The target is the protein component of ribonuclease P from an Actinomycetes bacterium: MPRTLRLTSSRDFARILRSGSRGSSALITCVALPADPARAARVGFAVGTSVGNAVKRNRARRLLREAVRATCIKPGTDVVLVGKPAIAGSSLADVRSALDAALERAGVSC

The starting binder is a nanobody: QVQLVESGGGLVQAEGSLRLSCLVSGDISSDAIMGWYRQAPGKQREFVARILNDDNIKYADSVRGRFTISKDNSKKTLYLQMGSLQPEDTAVYYCRLLDAKTYWGQGTQVTVSS

Predicted complex (target, then binder):
């Protein structure tokens, strides 16, 4: 699997969320923008209070990180993955399927 | 519960053609993503083609121009028309459906003789 980098800047999150191509699935919305094609993909996680309390949000972030490690995201892409409310109660297998669908609909799967 | 059954594989001479079918049973959403993957002996399973809709189709570079993916929603069937077949196309071909979950068929063998 190609390596991915973490995207942590609030400015980058805002830019991507405002202008990125969107792909939605049952548990995840993927918002993606092109970036330097020579660079590995950068991935950020947006897990808000709609997901639940701190425990649920932390589980959601963990599930998203694990799912990203098992998938291929097109190099040269900046991606924000938005967790939907049901994600914290979902299995890793379902989160992986939801991630794959969201990436494919946003046009940034390998 | 969703099940995928591939058919249409077989033995064919180089430069020949085959059409694979994948029949879907069970309830799926209209925006389910369908595709074909293949696995040759001793190799990892690899992407062949996928279709979201008629305007959103992707092919692996190795099959572009030779293979055509399509689906018939009324028959709940995914197709792969394979032309100009070469020995390197020999593999077990798998149907994949990506909806709320990921589903795989059992595979159909394609063998291309030289």
């Amino acid at each position: 699997m190609p390596r991915t980098l973490r995207l942590t800047s609030s400015r980058d999150f805002a830019r991507i969320l405002r202008s990125g191509s969107r792909g939605s699935s049952a548990l995840i919305t993927c918002v993606a923008l092109p970036a330097d094609p020579a660079r590995a993909a950068r991935v950020g996680f947006a897990v808000g209070t709609s997901v639940g309390n701190a425990v649920k949000r932390n589980r959601a972030r963990r599930l998203l990180r694990e799912a990203v490690r098992a998938t291929c995201i097109k190099p040269g892409t900046d991606v924000v993955l938005v967790g939907k409310p049901a994600i914290a109660g979902s299995s890793l297998a379902d989160v992986r399927s939801a991630l794959d669908a969201a990436l494919e609909r946003a046009g940034v799967s390998c | 519960q969703v099940q995928l059954v591939e058919s249409g594989g077989g033995l064919v001479q180089a430069e020949g053609s085959l059409r694979l079918s994948c029949l879907v049973s069970g309830d799926i959403s209209s925006d389910a993503i369908m595709g074909w993957y293949r696995q040759a002996p001793g190799k990892q399973r690899e992407f062949v083609a996928r279709i979201l809709n008629d305007d959103n189709i992707k092919y692996a570079d190795s099959v572009r121009g030779r293979f055509t993916i399509s689906k018939d929603n009324s028959k709940k069937t995914l197709y792969l028309q394979m032309g100009s077949l070469q020995p390197e196309d020999t593999a077990v071909y798998y149907c994949r459906l990506l909806d709320a979950k990921t589903y795989w068929g059992q595979g159909t063998q394609v063998t291309v003789s030289s």

Residues are numbered sequentially along each chain, not by an antibody scheme. Every structure and every change in binding here is a computed prediction, with nothing measured in the lab.

The site centers on a helical stretch of the target, where acidic D94, D100 and E104 and basic R105 surround the small side chains of S97 and A101. From the binder's CDR1, D31 forms a salt bridge and a backbone hydrogen bond with target R105, while I33 rests against target A101, E104 and R105. From CDR2, R50 pairs with target E104, L52 leans on target R105, and K58 hydrogen-bonds to the backbone of target C110. From CDR3, R96 also pairs with target E104, L98 covers target S97, D100 and A101, K101 pairs with target D94, and T102 hydrogen-bonds to target S97.

Would I33V/L98D strengthen the binder's predicted grip on the target? No, it weakens the grip greatly, and the starting design stays. The variant cannot be placed reliably, so we reason from the old contacts. Valine shortens a side chain that lay on the helix, and aspartate brings a negative charge near target D100. Either could be costly.

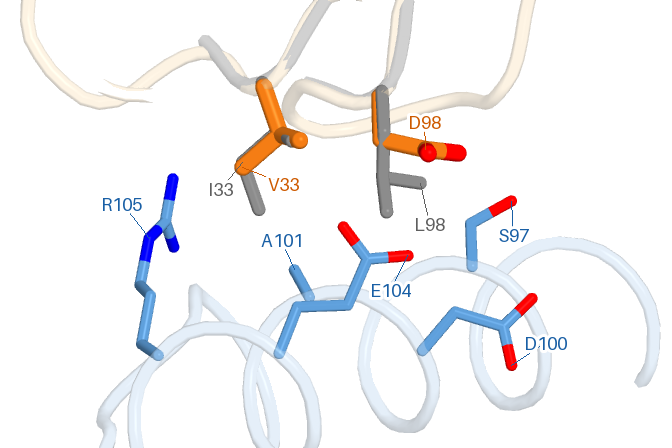
I33V/L98D laid onto the earlier pose near target S97, D100, A101, E104 and R105, with old side chains gray, new ones orange and target residues blue. In every panel, a dashed line is a polar contact in that particular model; some don't hold up in repeat predictions, and the text doesn't count them.

True or false: compared with the starting design, D31Y/R50H/L98W changes predicted binding very little. False; it deteriorates sharply, with no trustworthy pose. The edits remove charged partners of target R105 and E104 and put a bulky tryptophan where leucine fitted, so we cannot single out one cause.

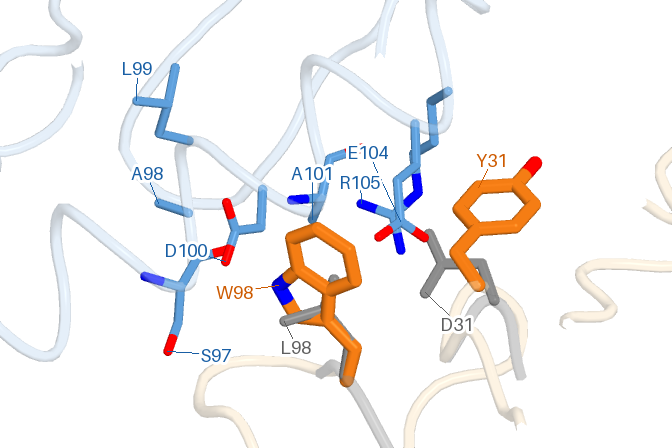
L98W and D31Y laid onto the earlier pose, along the target helix from S97 to R105.

Tell me whether K101Y leaves predicted binding better or worse than in the starting design. Much worse. Tyrosine cannot reproduce the lysine's salt bridge to target D94. No clear docking emerges, which suggests that the starting arrangement relies on that charge pair.

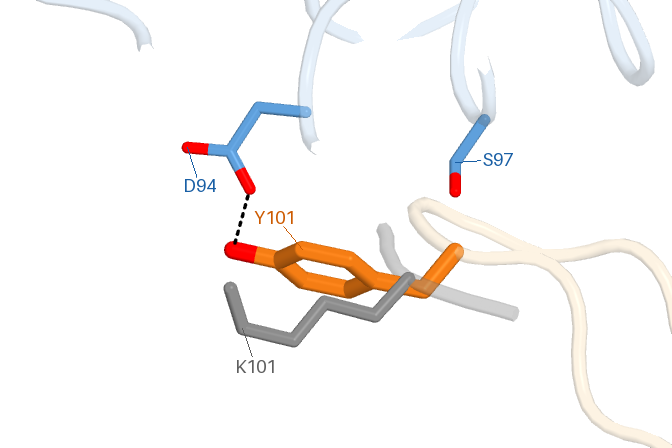
K101Y beside target D94 and S97.

Would A100E tighten the modelled grip? No, it loosens it. This CDR3 alanine only grazes target D94 and S97. A glutamate might be repelled by D94, though the variant's position is too uncertain to confirm that.

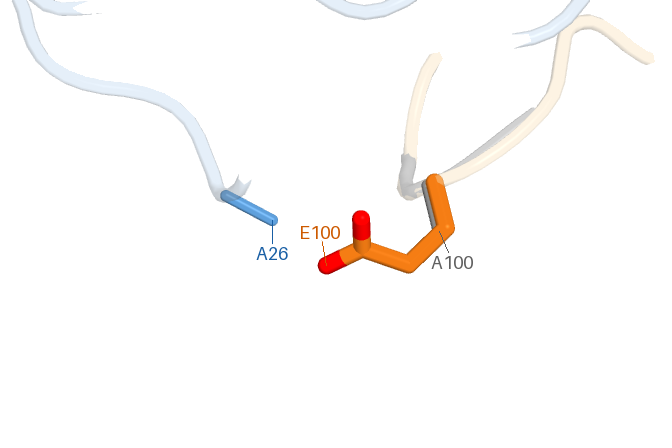
A100E beside target A26.

True or false: D31E/R50K/L98Y makes little difference to computed binding. False; it falls a long way, and the binder finds no dependable position. Both charges survive, but salt bridges to target R105 and E104 also depend on reach and geometry. The tyrosine may also be too large for leucine's place on the helix.

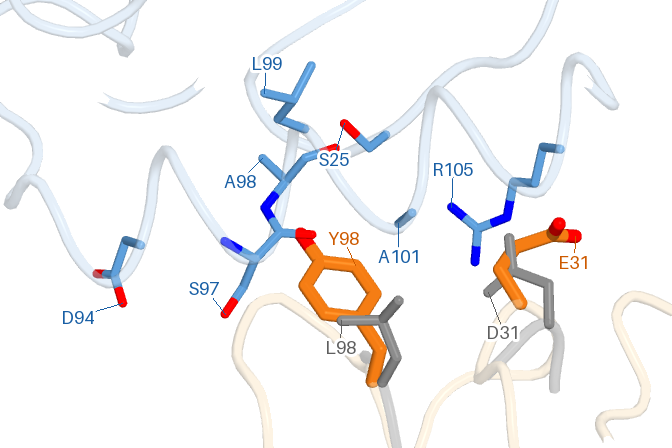
L98Y and D31E laid onto the earlier pose, with target residues including S97, A101 and R105.

Tell me whether R50K/L52P/R96S is expected to bind better or worse than the starting design. Far worse, with no convincing pose. Both arginines that paired with target E104 are replaced, and proline, which can distort a backbone, replaces the leucine against target R105. Any of these may contribute.

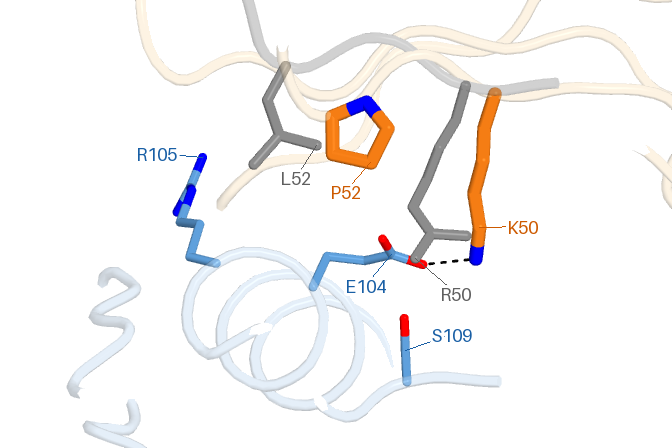
R50K and L52P with target E104, R105 and S109.

Would R50N strengthen the binder's hold? Yes, predicted binding improves, and this becomes the best design so far. In CDR2, the salt bridge to target E104 becomes a hydrogen bond. Binder I33 also loses its contact with E104, and binder K58 its bond to target C110. These contacts do not explain the gain, but evidently position 50 need not be positive.

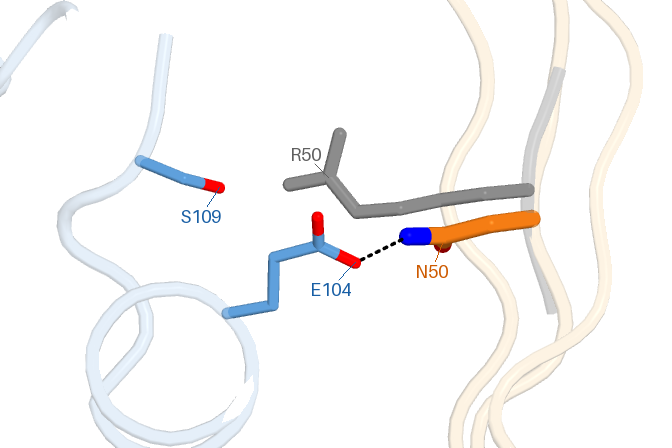
R50N with target E104 and S109.

True or false: with R50N in place, A100E hardly changes predicted binding. False; it deteriorates badly, and the edit is dropped. The alanine's faint contacts with target D94 and S97 give way to an unresolved pose. Placing an acid near D94 is again a possible cause.

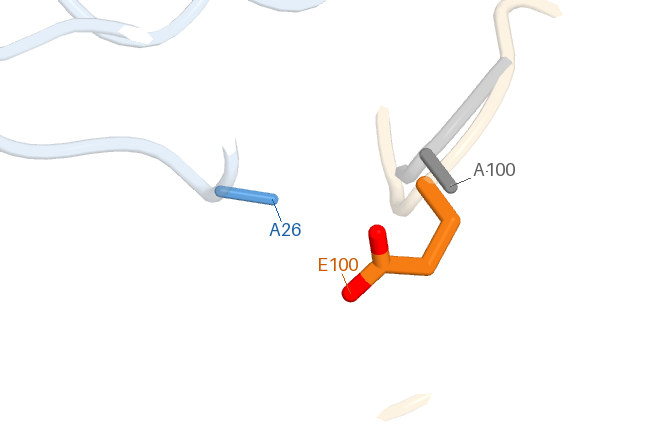
A100E in the R50N design, beside target A26.

Tell me whether R96Y/T102P leaves modelled binding better or worse than in the best design so far. Worse, and the binder docks differently. Binder residue 96 trades its salt bridge with target E104 for a hydrogen bond and packing against target D94. At binder position 102, proline loses the bonds to target S97 and merely brushes target A86. It has neither a hydroxyl nor a backbone NH, so both edits plausibly remove anchors of CDR3.

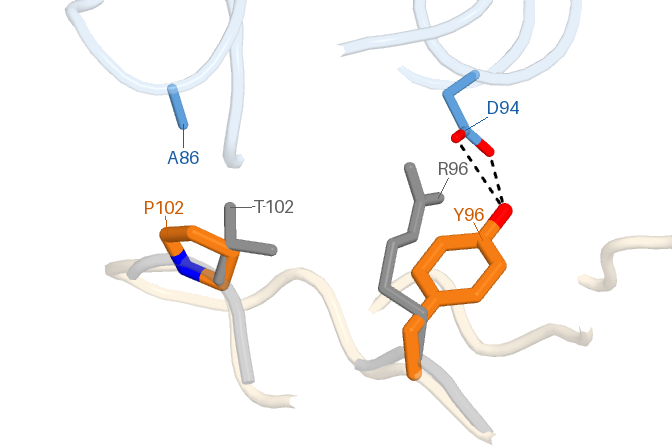
R96Y/T102P with target A86 and D94, the old binder laid onto the new pose.

Would L52R/K101Y give a stronger predicted grip? No, a much weaker one. The pose shifts, and Y101 exchanges the lysine's salt bridge for packing against target A26, L27, D94, S97 and A98. Binder D99 gains bonds to target R105, and binder L98 leaves target S97 and reaches E104. But R52 only skims target E104 and R105, and binder I33 lifts off target A101 and R105. Apparently the new contacts do not repay the losses, and the R50N design stays.

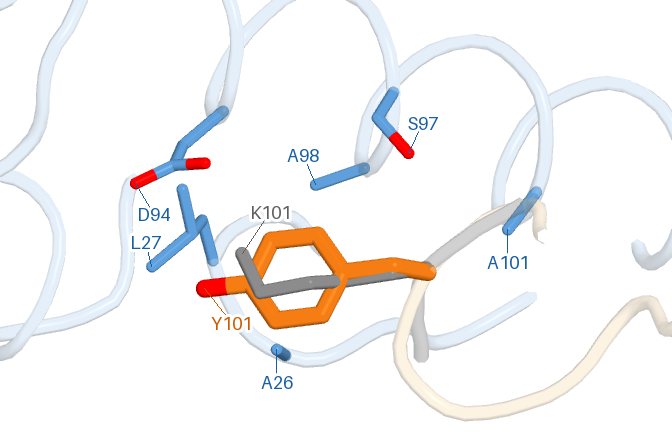
K101Y with target A26, L27, D94, S97, A98 and A101, the old binder laid onto the new pose.

True or false: compared with the best design so far, L98V/A100E/K101Y changes computed binding very little. False; it improves, and all three edits are carried forward. In a shifted pose, Y101 again lies between the target's helix and its A26 and L27 loop. E100, where alanine had only glancing contacts, packs against target A26 and hydrogen-bonds to its backbone. V98 sits on target A101 and E104, leaving S97 and D100.

Elsewhere, binder R96 adds a salt bridge to target D100, and binder D99 bonds to target R105. Binder D31 loses its backbone bond to R105, and binder I33 its packing on target A101 and R105. Notice that A100E and K101Y each hurt alone. Perhaps the smaller valine lets CDR3 settle where both are useful, but no design isolates its role.

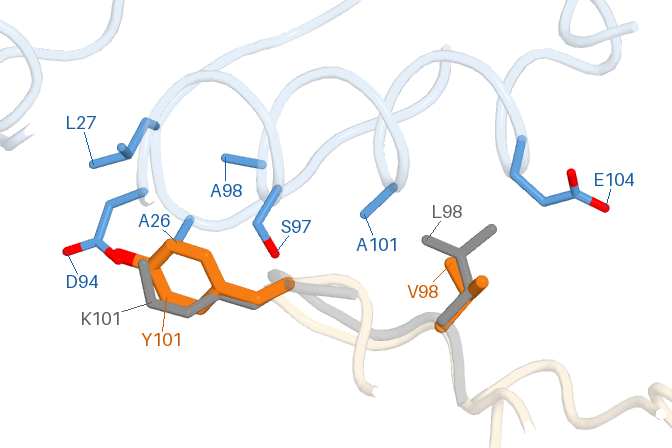
K101Y and L98V with target A26, L27, D94, S97, A98, A101 and E104, the old binder laid onto the new pose.

Tell me whether Y101T leaves this new design better or worse in predicted binding. Worse, so tyrosine stays. Threonine keeps no lasting contact with the target, and the binder adopts another pose. It is probably too short to span loop and helix as the ring does.

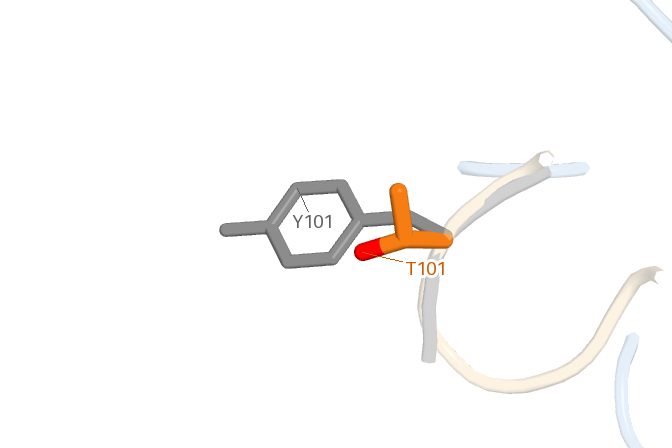
Y101T, the old binder laid onto the new pose, with no target residue near enough to draw.

Would D31S/R96I/D99N strengthen the modelled hold? No, it weakens it severely and leaves the docking uncertain. Binder D31 and D99 paired with target R105, and binder R96 with target D100 and E104. All these charges vanish at once, which suggests that they matter as a group without telling us which matters most.

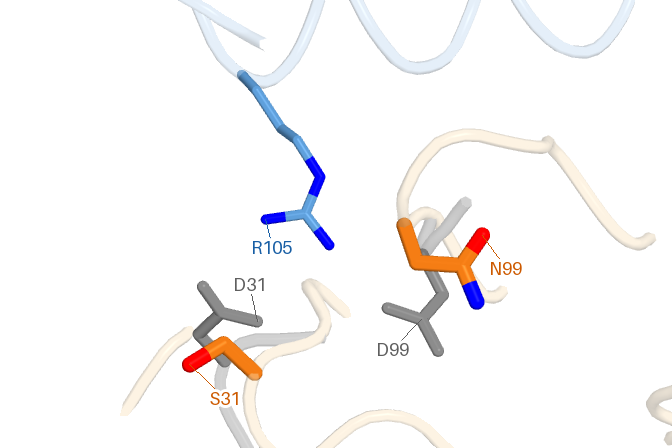
D99N and D31S laid onto the earlier pose, beside target R105.

True or false: T102E leaves predicted binding about where it is. False; it drops steeply, and no reliable pose remains. In the best design so far, this threonine sits close against the helix, hydrogen-bonding to target S97, D100 and the backbone of A101. A longer, negative side chain would probably crowd that spot and repel D100.

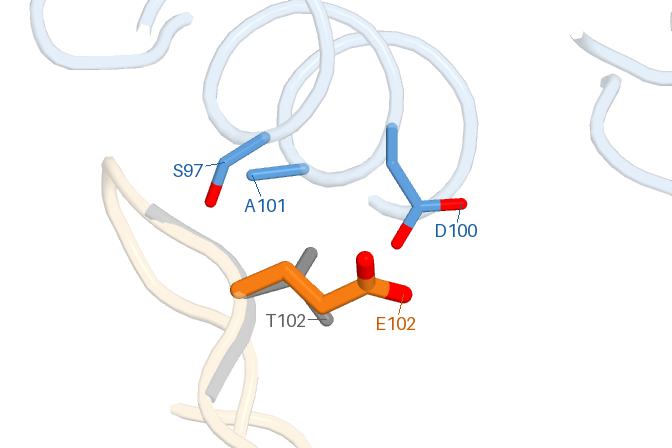
T102E laid onto the earlier pose, with target S97, D100 and A101.

Tell me whether E100N/Y101L is expected to bind better or worse than the best design so far. Far worse. N100 keeps the packing and the backbone-to-backbone bond with target A26 but loses the other hydrogen bond. L101 still touches target A26, S97 and A98, but no longer L27 or D94. A broad ring seems to fill this surface better, although either edit could account for the loss.

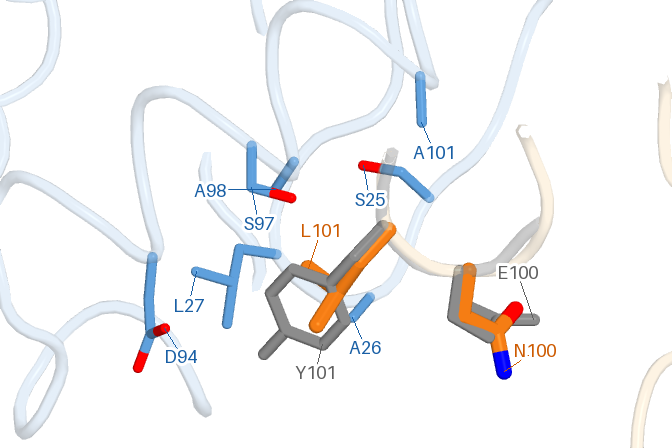
E100N/Y101L with target residues including A26, L27, D94, S97 and A98.

Would I33N improve the computed grip? No, it weakens it, and isoleucine stays. This CDR1 residue had only light contact with target E104 and R105, and asparagine adds a hydrogen bond to E104. Meanwhile, target R105 gains a salt bridge to binder E100 and loses the one to binder D31. That exchange may cost more than the new bond supplies.

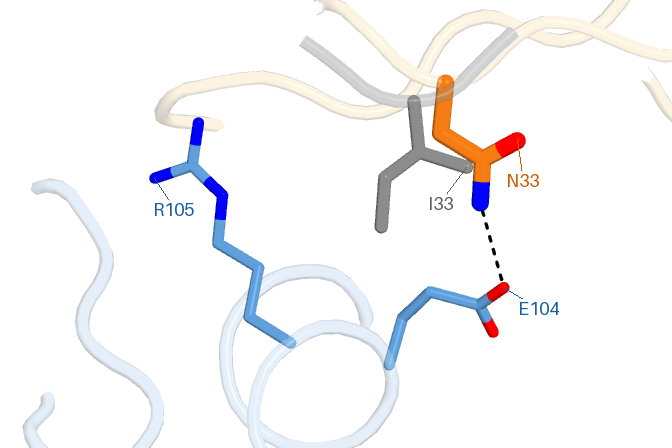
I33N with target E104 and R105.

True or false: against the best design so far, L52R/T102V changes predicted binding very little. False; it improves, and both edits are kept. Binder L52 no longer had a stable contact, whereas arginine reaches the backbone of target E104 with a hydrogen bond. V102 gives up several of threonine's hydrogen bonds, but keeps one from its backbone to target S97 and rests on target D100 and A101.

Binder S29 and V98 also gain contacts with target R105, and binder I33 with target E104, while binder R96 loses its bridge to target D100. L52R appeared earlier in a losing design, so context may matter, and we cannot divide the credit between the two edits.

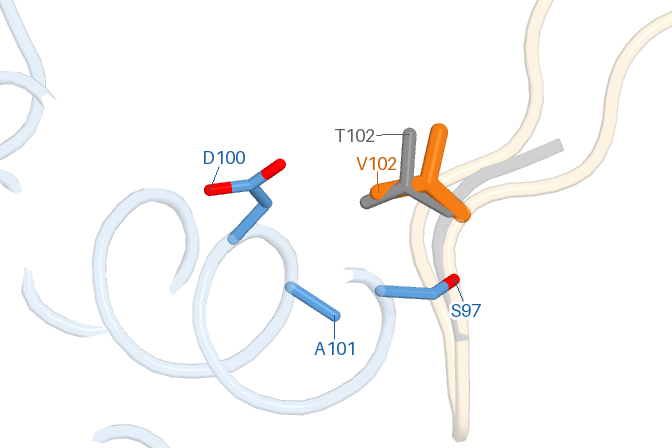
T102V with target S97, D100 and A101.

That design, R50N/L52R/L98V/A100E/K101Y/T102V, is the best overall, with a confidently modelled interface and far better predicted binding than the start: QVQLVESGGGLVQAEGSLRLSCLVSGDISSDAIMGWYRQAPGKQREFVANIRNDDNIKYADSVRGRFTISKDNSKKTLYLQMGSLQPEDTAVYYCRLVDEYVYWGQGTQVTVSS

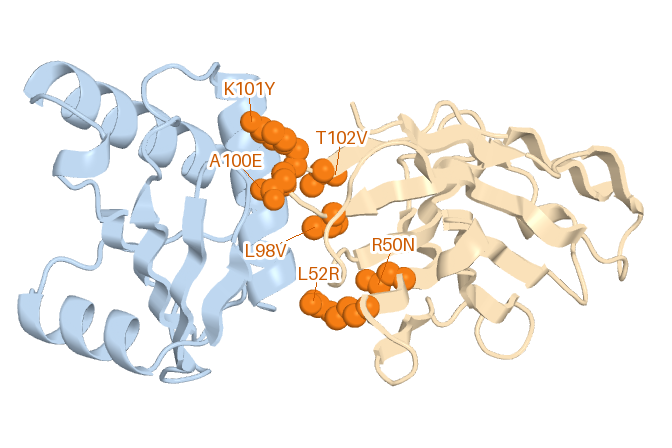
The whole final complex, with the target pale blue, the binder pale orange and side chains that differ from the start as orange spheres.

So what does this target want from a binder? The predictions favor a CDR3 that spans the target's helix and the neighboring loop. That means a compact hydrophobic side chain at binder position 98, a glutamate at 100 bonding to the backbone of target A26, and a tyrosine at 101 lying across both surfaces. These are favored as a set, since neither the glutamate nor the tyrosine helps alone. At binder position 102, a small, uncharged valine or threonine suits the close approach to the helix.

Around that core, the predictions favor aspartates at binder positions 31 and 99 facing target R105, and an arginine at binder position 96 facing target E104. They also prefer isoleucine to asparagine at binder position 33 and asparagine to arginine at 50, and they favor arginine at 52 in company with valine at 102. They count against stripping several charged anchors together, putting an acid at binder position 102, or shrinking the tyrosine once it is seated. Designs with an acid or a large aromatic at binder position 98, or proline at 52 or 102, also fare poorly in the predictions, though always alongside other edits.